Antibody substitutions against the endoribonuclease YbeY

A phenylalanine, set between an aspartate and an arginine on a helix, marks this site on the endoribonuclease YbeY from a Bacillota bacterium. The site continues across neighboring strands and an acidic, glycine-containing loop. Nothing here is measured: the structures are predicted, and each effect on binding is a judgment computed from the modelled interface.

Target sequence: MQLQLFYEQEFEGAGDLAFLVNQTAQAVEEAFSTSFPKECYNVIVASEGLVRQLNRDFRHNDSVTDVLSFPLGAGDEITGEIYICWRRVESQAQEYGHSRQREFCFLLVHGILHLLGYDHGEEPNPEMRAMEEKILARLNLGRV

Starting antibody Fv: VH: QVQLVQSGAEVKKPGSSVKVSCKASGGTIRIYYYSWVRQAPGQGLEWMGSIKPLLGKINYAQKFQGRVTITADESTSTAYMELSSLRSEDTAVYYCARHDESALGHWGQGTLVTVSS VL: DIQMTQSPSSVSASVGDRVTITCRASQGVRNFLNWYQQKPGKAPKLLIYANDKLQSGVPSRFSGSGSGTDFTLTISSLQPEDFATYYCQQSYKWVTFGQGTKVEIK

Here is the predicted structure of the unmutated complex.
């Protein structure tokens, strides 16, 4: 599994997330016992405005959200894109009482699992939730 | 809803260049992939290349590498395709299209470029 | 380059007929396979994306199926407005279109 990190703009307090992105890819591979050699995703750290626009354009929901993932085939061997709203990482980490790094990795795992075919029903998908917890445990990102 | 409006038809001589514009209304072009696709008279569709300005990535079809330049101006929400060293076989309708996820969901009206001596 | 080969190159059919167009990729393209309709003098219109997903506003008589290298567009009951040329297109590695299939009404 190959993840490529991009930033829409500079985000105060984000720092360099590349290590966390790579560690998350490894944790996913370990949890599934496969390298996913054909999965290549762009990961974009994004503003509220960008995620709101994408949510409106592709989900018909004119609101800010925390993570969006899209299957992608634009001819550059990238097979998906994941947009993570940095403001929502900040606010949700504070609300849930854990690090911004843990919240970022949670949203990234959530986006990856959607691209791997886990569905978001009207109710939380228990299989997806169990896999999210398994992957996060491998990252050793505890509450601080 | 995005609408893609292209520049008007052009008549060019062999060996010259053409630059076709594609203005996106209703949003920024920065966050989307835009492709250029051409169609010669009576022929099929041929992809020329794509751009996603946010990522700083431009992909060119091998056939057009070295002759095609794809750019974008985010301040005017306009994509451009420039084809140099024109030949008679470059006579075609040139389309811009925006990717909706994996597919070309929105197309411009097309720009006829005629190359004749 | 991934070569896309459509069959047939043309088909003549009556209103109400079931029409099937096939598309073969020279190598696997996953589900990054799309179908377009083009009428004379018009830009192509997206019908099916990601192999089998119907674009918004496209009639349900259109469907896509297949996997890997072999794909099919089906029109379950041909209508007069379906007279057009149809293209398959892959977007896994570069972008390649099939040569097109012209559907003519008898």
């Amino acid at each position: 599994m190959q993840l490529q990190l991009f930033y829409e703009q500079e985000f105060e307090g984000a720092g360099d997330l590349a290590f966390l992105v790579n560690q998350t890819a490894q944790a996913v591979e370990e949890a599934f016992s496969t390298s996913f050699p054909k999965e290549c995703y762009n990961v974009i750290v994004a503003s509220e405005g960008l995620v709101r626009q994408l949510n409106r354009d592709f989900r018909h929901n004119d609101s800010v959200t925390d993570v969006l993932s899209f299957p992608l085939g634009a001819g550059d061997e990238i097979t998906g894109e994941i947009y993570i709203c940095w403001r929502r990482v900040e606010s949700q980490a504070q609300e849930y009482g854990h690090s911004r790094q843990r919240e970022f990795c949670f949203l990234l795992v959530h986006g990856i699992l959607h691209l791997l075919g886990y569905d978001h029903g009207e109710e939380p998908n228990p299989e997806m939730r169990a896999m999210e917890e398994k992957i996060l445990a491998r990252l050793n990102l505890g509450r601080v | 809803q995005v609408q893609l409006v292209q520049s008007g038809a052009e008549v060019k001589k062999p060996g010259s260049s053409v630059k076709v514009s594609c203005k996106a209304s209703g949003g920024t072009i920065r966050i989307y992939y835009y492709s250029w696709v051409r169609q010669a008279p009576g022929q099929g569709l041929e992809w020329m290349g794509s751009i996603k300005p946010l990522l700083g990535k431009i992909n060119y079809a091998q056939k057009f590498q070295g002759r095609v330049t794809i750019t974008a101006d985010e301040s005017t929400s306009t994509a451009y395709m420039e084809l140099s060293s024109l030949r008679s076989e470059d006579t075609a309708v040139y389309y811009c299209a925006r990717h909706d996820e994996s597919a070309l969901g929105h197309w411009g009206q097309g720009t006829l470029v005629t190359v004749s001596s | 380059d991934i070569q896309m080969t459509q069959s047939p190159s043309s088909v003549s059919a009556s209103v109400g007929d079931r029409v099937t167009i096939t598309c073969r990729a020279s190598q696997g393209v996953r589900n990054f396979l799309n179908w377009y309709q083009q009428k004379p003098g018009k830009a192509p219109k997206l019908l099916i994306y990601a192999n089998d997903k119907l674009q918004s506003g496209v009639p349900s008589r259109f469907s896509g199926s297949g996997s890997g290298t072999d794909f099919t567009l089906t029109i379950s009951s041909l209508q007069p407005e379906d007279f057009a040329t149809y293209y398959c297109q892959q977007s896994y590695k570069w972008v390649t279109f099939g040569q097109g299939t012209k559907v003519e009404i008898k």

Numbering is sequential along each chain. H: and L: mark the antibody's heavy and light chains, and unprefixed residues belong to the target. Each mutant is built on and compared with the parent, the best design so far.

Mutant 1. L:Phe32Ile is predicted to bind more weakly. The parent's CDR-L1 phenylalanine rests against Leu72, Gly73 and Thr79, whereas isoleucine only grazes Leu72. Hydrogen bonds appear elsewhere, including H:Tyr33 to Glu81, but apparently do not make up for the ring's broad surface. Phenylalanine stays.

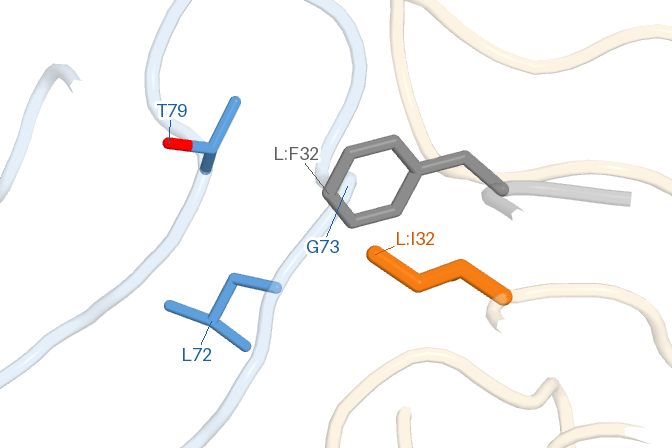
L:Phe32Ile beside Leu72, Gly73 and Thr79, with the old side chain gray, the new one orange and target residues blue. These views use one predicted model apiece and draw its polar contacts as dashes; only those that persist from model to model count as bonds in the text.

Mutant 2. With L:Phe32Leu, predicted affinity decreases. Leucine meets Pro71 in place of the ring's partners, and the same outlying hydrogen bonds appear as with isoleucine. Both replacements are hydrophobic, which suggests that size or flatness also matters against this stretch of the target. The parent is retained.

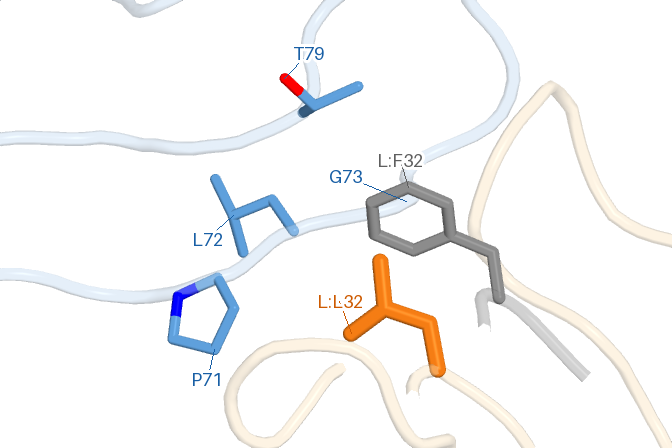
L:Phe32Leu with Pro71, Leu72, Gly73 and Thr79.

Mutant 3. H:Tyr32Val scores below the parent. This CDR-H1 tyrosine lies against Phe58 and hydrogen-bonds to Asp57. Valine still touches Phe58, now joined by H:Arg98, but has no hydroxyl to offer the aspartate. Tyrosine probably suits the helix because it serves both the aromatic residue and its acidic neighbor, and it stays.

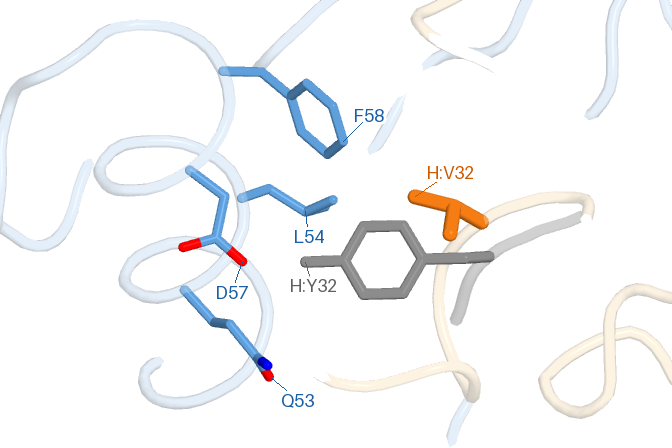
H:Tyr32Val with Gln53, Leu54, Asp57 and Phe58.

Mutant 4. L:Trp94Thr is predicted to bind more tightly. At this CDR-L3 position, tryptophan and threonine alike only brush Gly75, so the contacts do not explain the gain. A bulky ring with so little to touch may simply be harder to accommodate. This mutant becomes the parent.

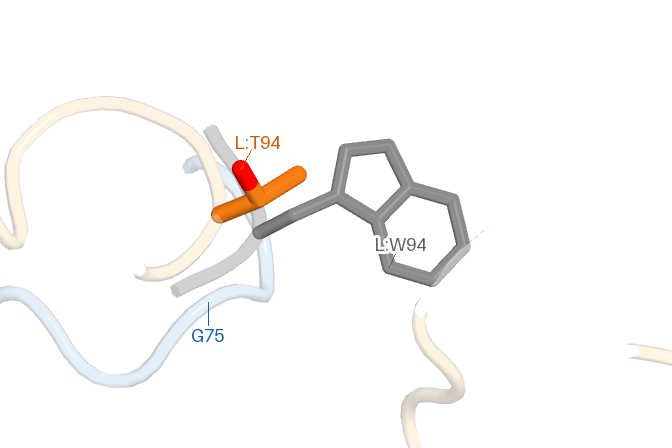
L:Trp94Thr near Gly75.

Mutant 5. L:Arg30Glu leaves predicted binding essentially unchanged. In CDR-L1, a salt bridge to Glu39 gives way to like charges close together. L:Tyr92 also loses contact with Lys38, while L:Lys93 gains a backbone hydrogen bond to Asp76. Either the salt bridge contributes little or the new bond offsets its loss. The parent keeps arginine.

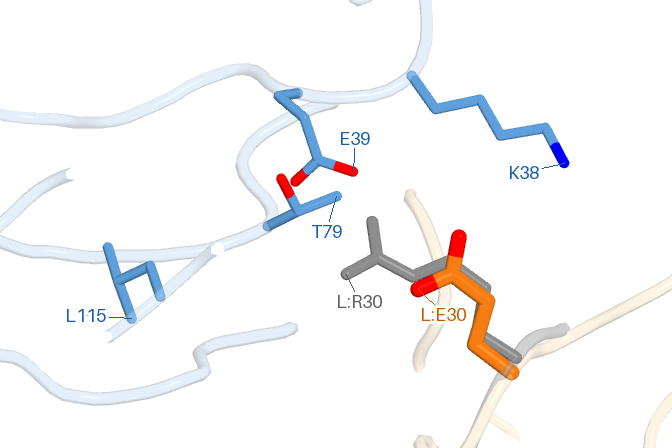
L:Arg30Glu with Lys38, Glu39, Thr79 and Leu115.

Mutant 6. With L:Lys93Gly, predicted affinity increases. In the parent, this CDR-L3 lysine makes no lasting contact, despite the acidic residues nearby. Glycine forms backbone-to-backbone hydrogen bonds with Gly75, Asp76 and Glu77, plausibly because its small size and flexibility let the loops fit closely. L:Arg30 also gains a hydrogen bond to the Leu115 backbone, and L:Tyr92 one to Glu39. The substitution is carried forward.

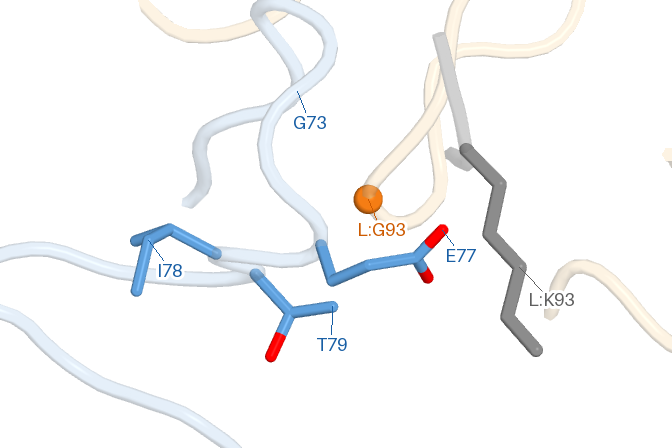
L:Lys93Gly with Gly73, Glu77, Ile78 and Thr79.

Mutant 7. H:Thr28Asp, H:Tyr34Leu, L:Asp52Asn and L:Ser91Gly together score above the parent. H:28 only skims Gln53 before and after, H:34 and L:52 have no persistent target contact, and L:91 keeps its backbone hydrogen bond to Gly73. The gains lie elsewhere: H:His99 bonds to the Gly73 backbone, H:Glu101 meets Pro71, and L:Gly93 adds a backbone bond to Leu72. This suggests a snugger fit around the target loop, though no single substitution can take the credit. All four enter the parent.

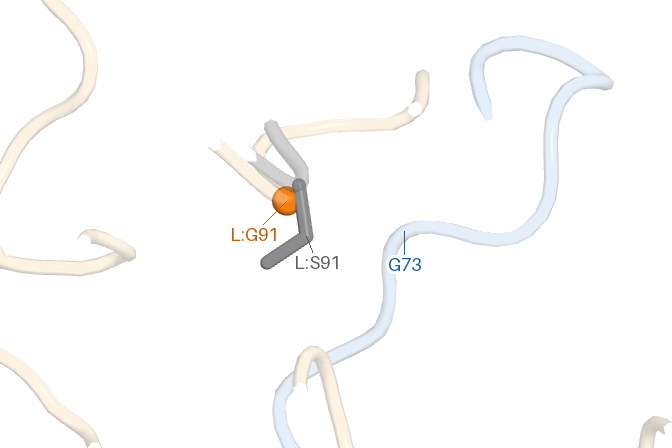
L:Ser91Gly beside Gly73.

Mutant 8. For H:Ser102Arg, predicted binding is reduced. The CDR-H3 serine touches Leu72 and shares a backbone hydrogen bond with Pro71. Arginine keeps the bond but leans on Pro71 instead, while L:Phe32 picks up Leu72. The backbone bonds from L:Gly91 to Gly73 and L:Gly93 to Leu72 disappear, suggesting that the long side chain disturbs the neighboring fit. Serine stays.

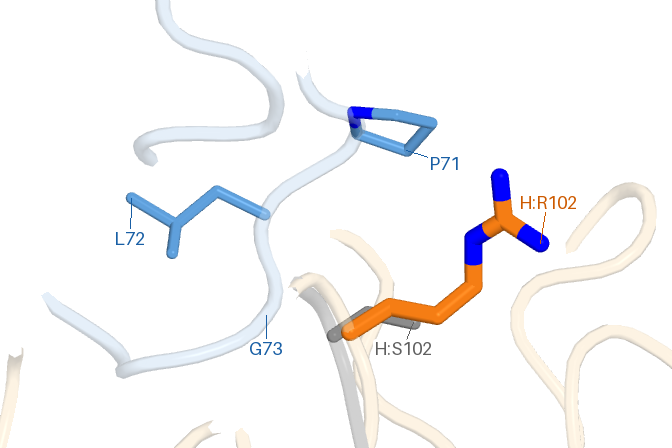
H:Ser102Arg with Pro71, Leu72 and Gly73.

Mutant 9. L:Gly93Lys is predicted to bind more weakly. The restored lysine keeps the backbone bonds to Gly75, Asp76 and Glu77 and adds side-chain contact with Glu77 and Thr79, but loses the bond to Leu72. Other hydrogen bonds go too, including H:Asn59 to the Ala74 backbone and L:Gln27 to Lys38. Glycine has now outscored lysine in two backgrounds, so room seems more valuable here than positive charge. The parent stands.

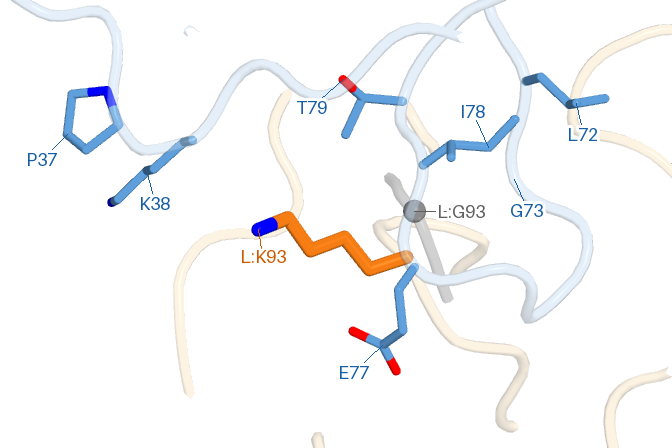
L:Gly93Lys with Pro37, Lys38, Leu72, Gly73, Glu77, Ile78 and Thr79.

Mutant 10. With L:Gly91Arg, predicted affinity decreases sharply. Glycine pairs with Gly73 through its main chain. Arginine still hydrogen-bonds to that residue's backbone and presses against Gly73 and Ala74, but CDR-H3 loses its contacts from H:Glu101 to Pro71 and H:Ser102 to Leu72. A large side chain probably crowds the space where the target loop sits between the antibody chains. Glycine is retained.

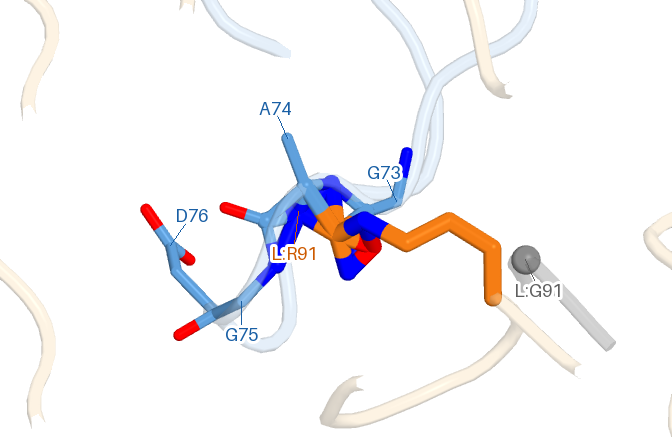
L:Gly91Arg with Gly73, Ala74, Gly75 and Asp76.

Mutant 11. The combination of H:Leu54Met, H:Asp100Glu, L:Arg30Met and L:Tyr92Met scores far below the parent. H:54 shifts from Glu8 to Leu50, while H:100 stays against Phe58. L:Met30 loses the salt bridge to Glu39 and the bond to the Leu115 backbone. L:Met92 keeps Lys38 but gives up Thr79 and the hydrogen bond to Glu39. Losing these polar partners of Glu39 may matter, although mutant 5 tolerates removal of the arginine and no substitution is isolated here. None is kept.

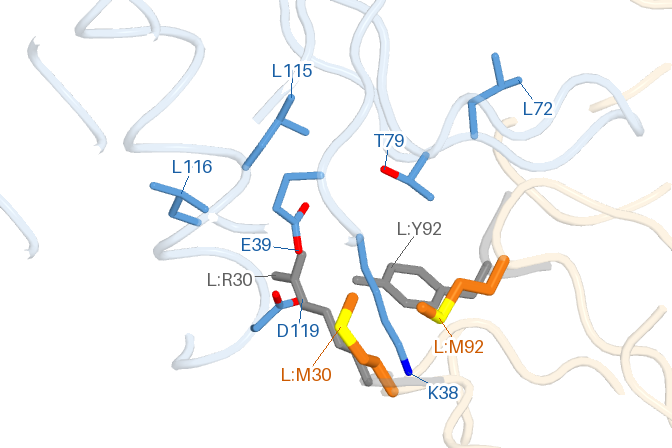
L:Tyr92Met and L:Arg30Met with Lys38, Glu39, Leu72, Thr79, Leu115, Leu116 and Asp119.

Mutant 12. With H:Leu55Ser, L:Tyr92Asn, L:Gly93Asn and L:Thr94Arg, predicted binding is greatly reduced. The mutant cannot be placed reliably on the target, so its contacts are unknown. In the parent, H:Leu55 covers Phe6 and Asn42, L:Tyr92 engages Lys38, Glu39 and Thr79, L:Gly93 bonds to the loop backbone, and L:Thr94 lightly touches that loop. Lost packing and added bulk beside the loop could both contribute. The parent is unchanged.

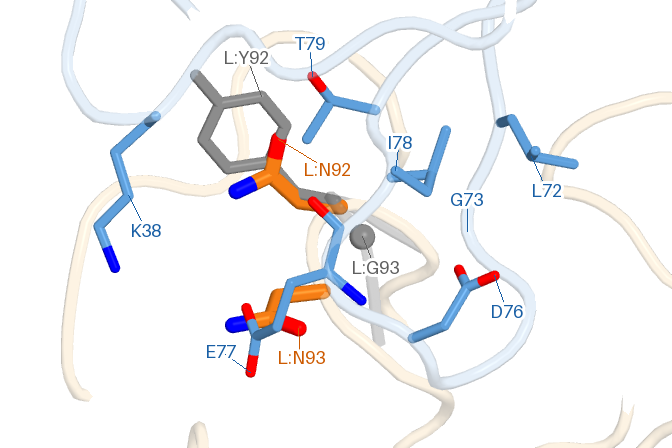
L:Gly93Asn and L:Tyr92Asn, with the mutant laid onto the parent's pose, beside Lys38, Leu72, Gly73, Asp76, Glu77, Ile78 and Thr79.

Mutant 13. H:Asp28Tyr, H:Tyr33Gly, H:Arg98Pro and L:Tyr92Phe together are predicted to bind much more weakly. Again the modelled placement is too uncertain to read. Glycine removes a tyrosine that lies against Leu72 and Ala74 and bonds to Asn42, while phenylalanine lacks the hydroxyl for Glu39. H:28 and H:98 have only marginal contacts in the parent, though proline could reshape CDR-H3. The effects cannot be separated, and all four are dropped.

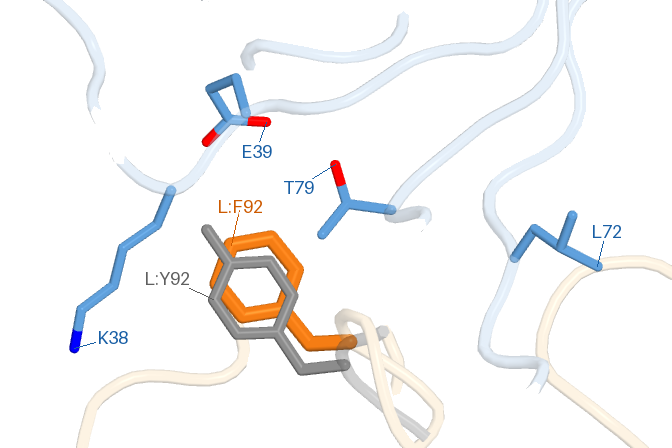
L:Tyr92Phe with Lys38, Glu39, Leu72 and Thr79.

Mutant 14. L:Gly93Tyr scores far below the parent. Tyrosine rests against Glu77, but glycine's backbone bonds to Leu72, Gly75, Asp76 and Glu77 all vanish. The heavy chain also loses the bonds from H:Asn59 to Ala74 and H:His99 to Gly73. As with lysine, a side chain here appears to hinder the close fit, and the bulky ring does so more severely. Glycine stays.

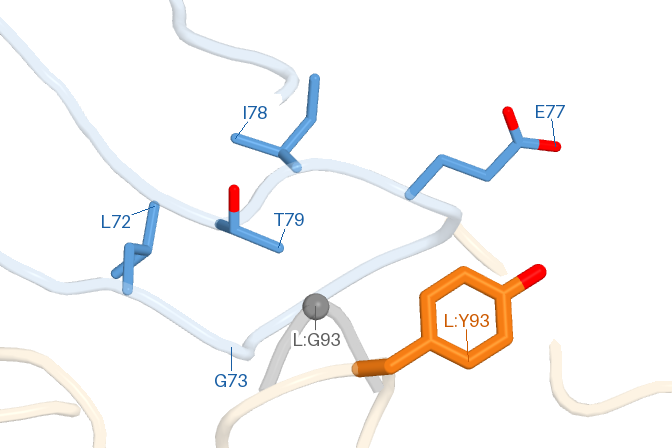
L:Gly93Tyr with Leu72, Gly73, Glu77, Ile78 and Thr79.

Mutant 15. For H:Ile31Thr, predicted binding is about the same. The CDR-H1 isoleucine lies across Leu50, Gln53 and Leu54. Threonine keeps Leu50, loses Leu54 and hydrogen-bonds to Gln53, while H:Tyr33 switches its bond from Asn42 to Glu81. This partly polar helix face seems to accept a trade of packing for hydrogen bonding. The parent keeps isoleucine.

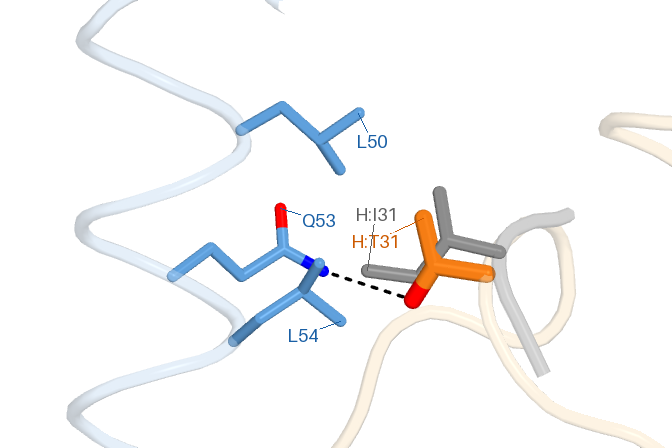
H:Ile31Thr with Leu50, Gln53 and Leu54.

The best design overall is mutant 7, which carries H:Thr28Asp, H:Tyr34Leu, L:Asp52Asn, L:Ser91Gly, L:Lys93Gly and L:Trp94Thr. It is predicted to bind much more tightly than the starting antibody, and its interface is modelled with confidence.

Final sequence: VH: QVQLVQSGAEVKKPGSSVKVSCKASGGDIRIYYLSWVRQAPGQGLEWMGSIKPLLGKINYAQKFQGRVTITADESTSTAYMELSSLRSEDTAVYYCARHDESALGHWGQGTLVTVSS VL: DIQMTQSPSSVSASVGDRVTITCRASQGVRNFLNWYQQKPGKAPKLLIYANNKLQSGVPSRFSGSGSGTDFTLTISSLQPEDFATYYCQQGYGTVTFGQGTKVEIK

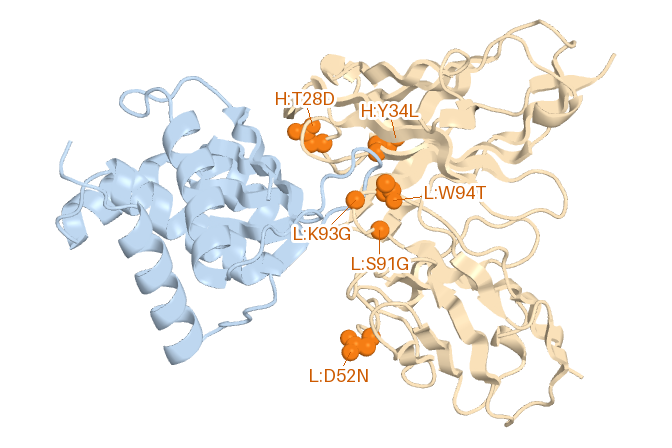
The whole final complex, with the target pale blue, the antibody pale orange and the side chains that differ from the start as orange spheres.

Against this target, the predictions favor a close main-chain fit to the stretch from Pro71 to Glu77. That calls for glycine at L:93 and small residues at L:91 and H:102, with threonine preferred over tryptophan at L:94. Aromatic side chains are favored at L:32, beside the same stretch, and at H:32, where tyrosine serves both Phe58 and Asp57.

The final model also relies on H:Tyr33 against Leu72 and Ala74, L:Tyr92 against Lys38, Glu39 and Thr79, and H:Leu55 against Phe6, though these are replaced only in combinations. Salt bridges from H:Lys52 to Glu81, H:Lys57 to Asp76 and H:Glu101 to Arg59 are modelled but never varied. H:31 tolerates threonine, and L:30 tolerates charge reversal in an earlier parent.

The predictions argue against swapping the H:32 or L:32 ring for a smaller aliphatic group, and most consistently against large side chains at L:91, L:93 and H:102. Even positively charged ones, which might seem suited to an acidic loop, lower predicted affinity and cost contacts with the target's main chain or its neighboring residues.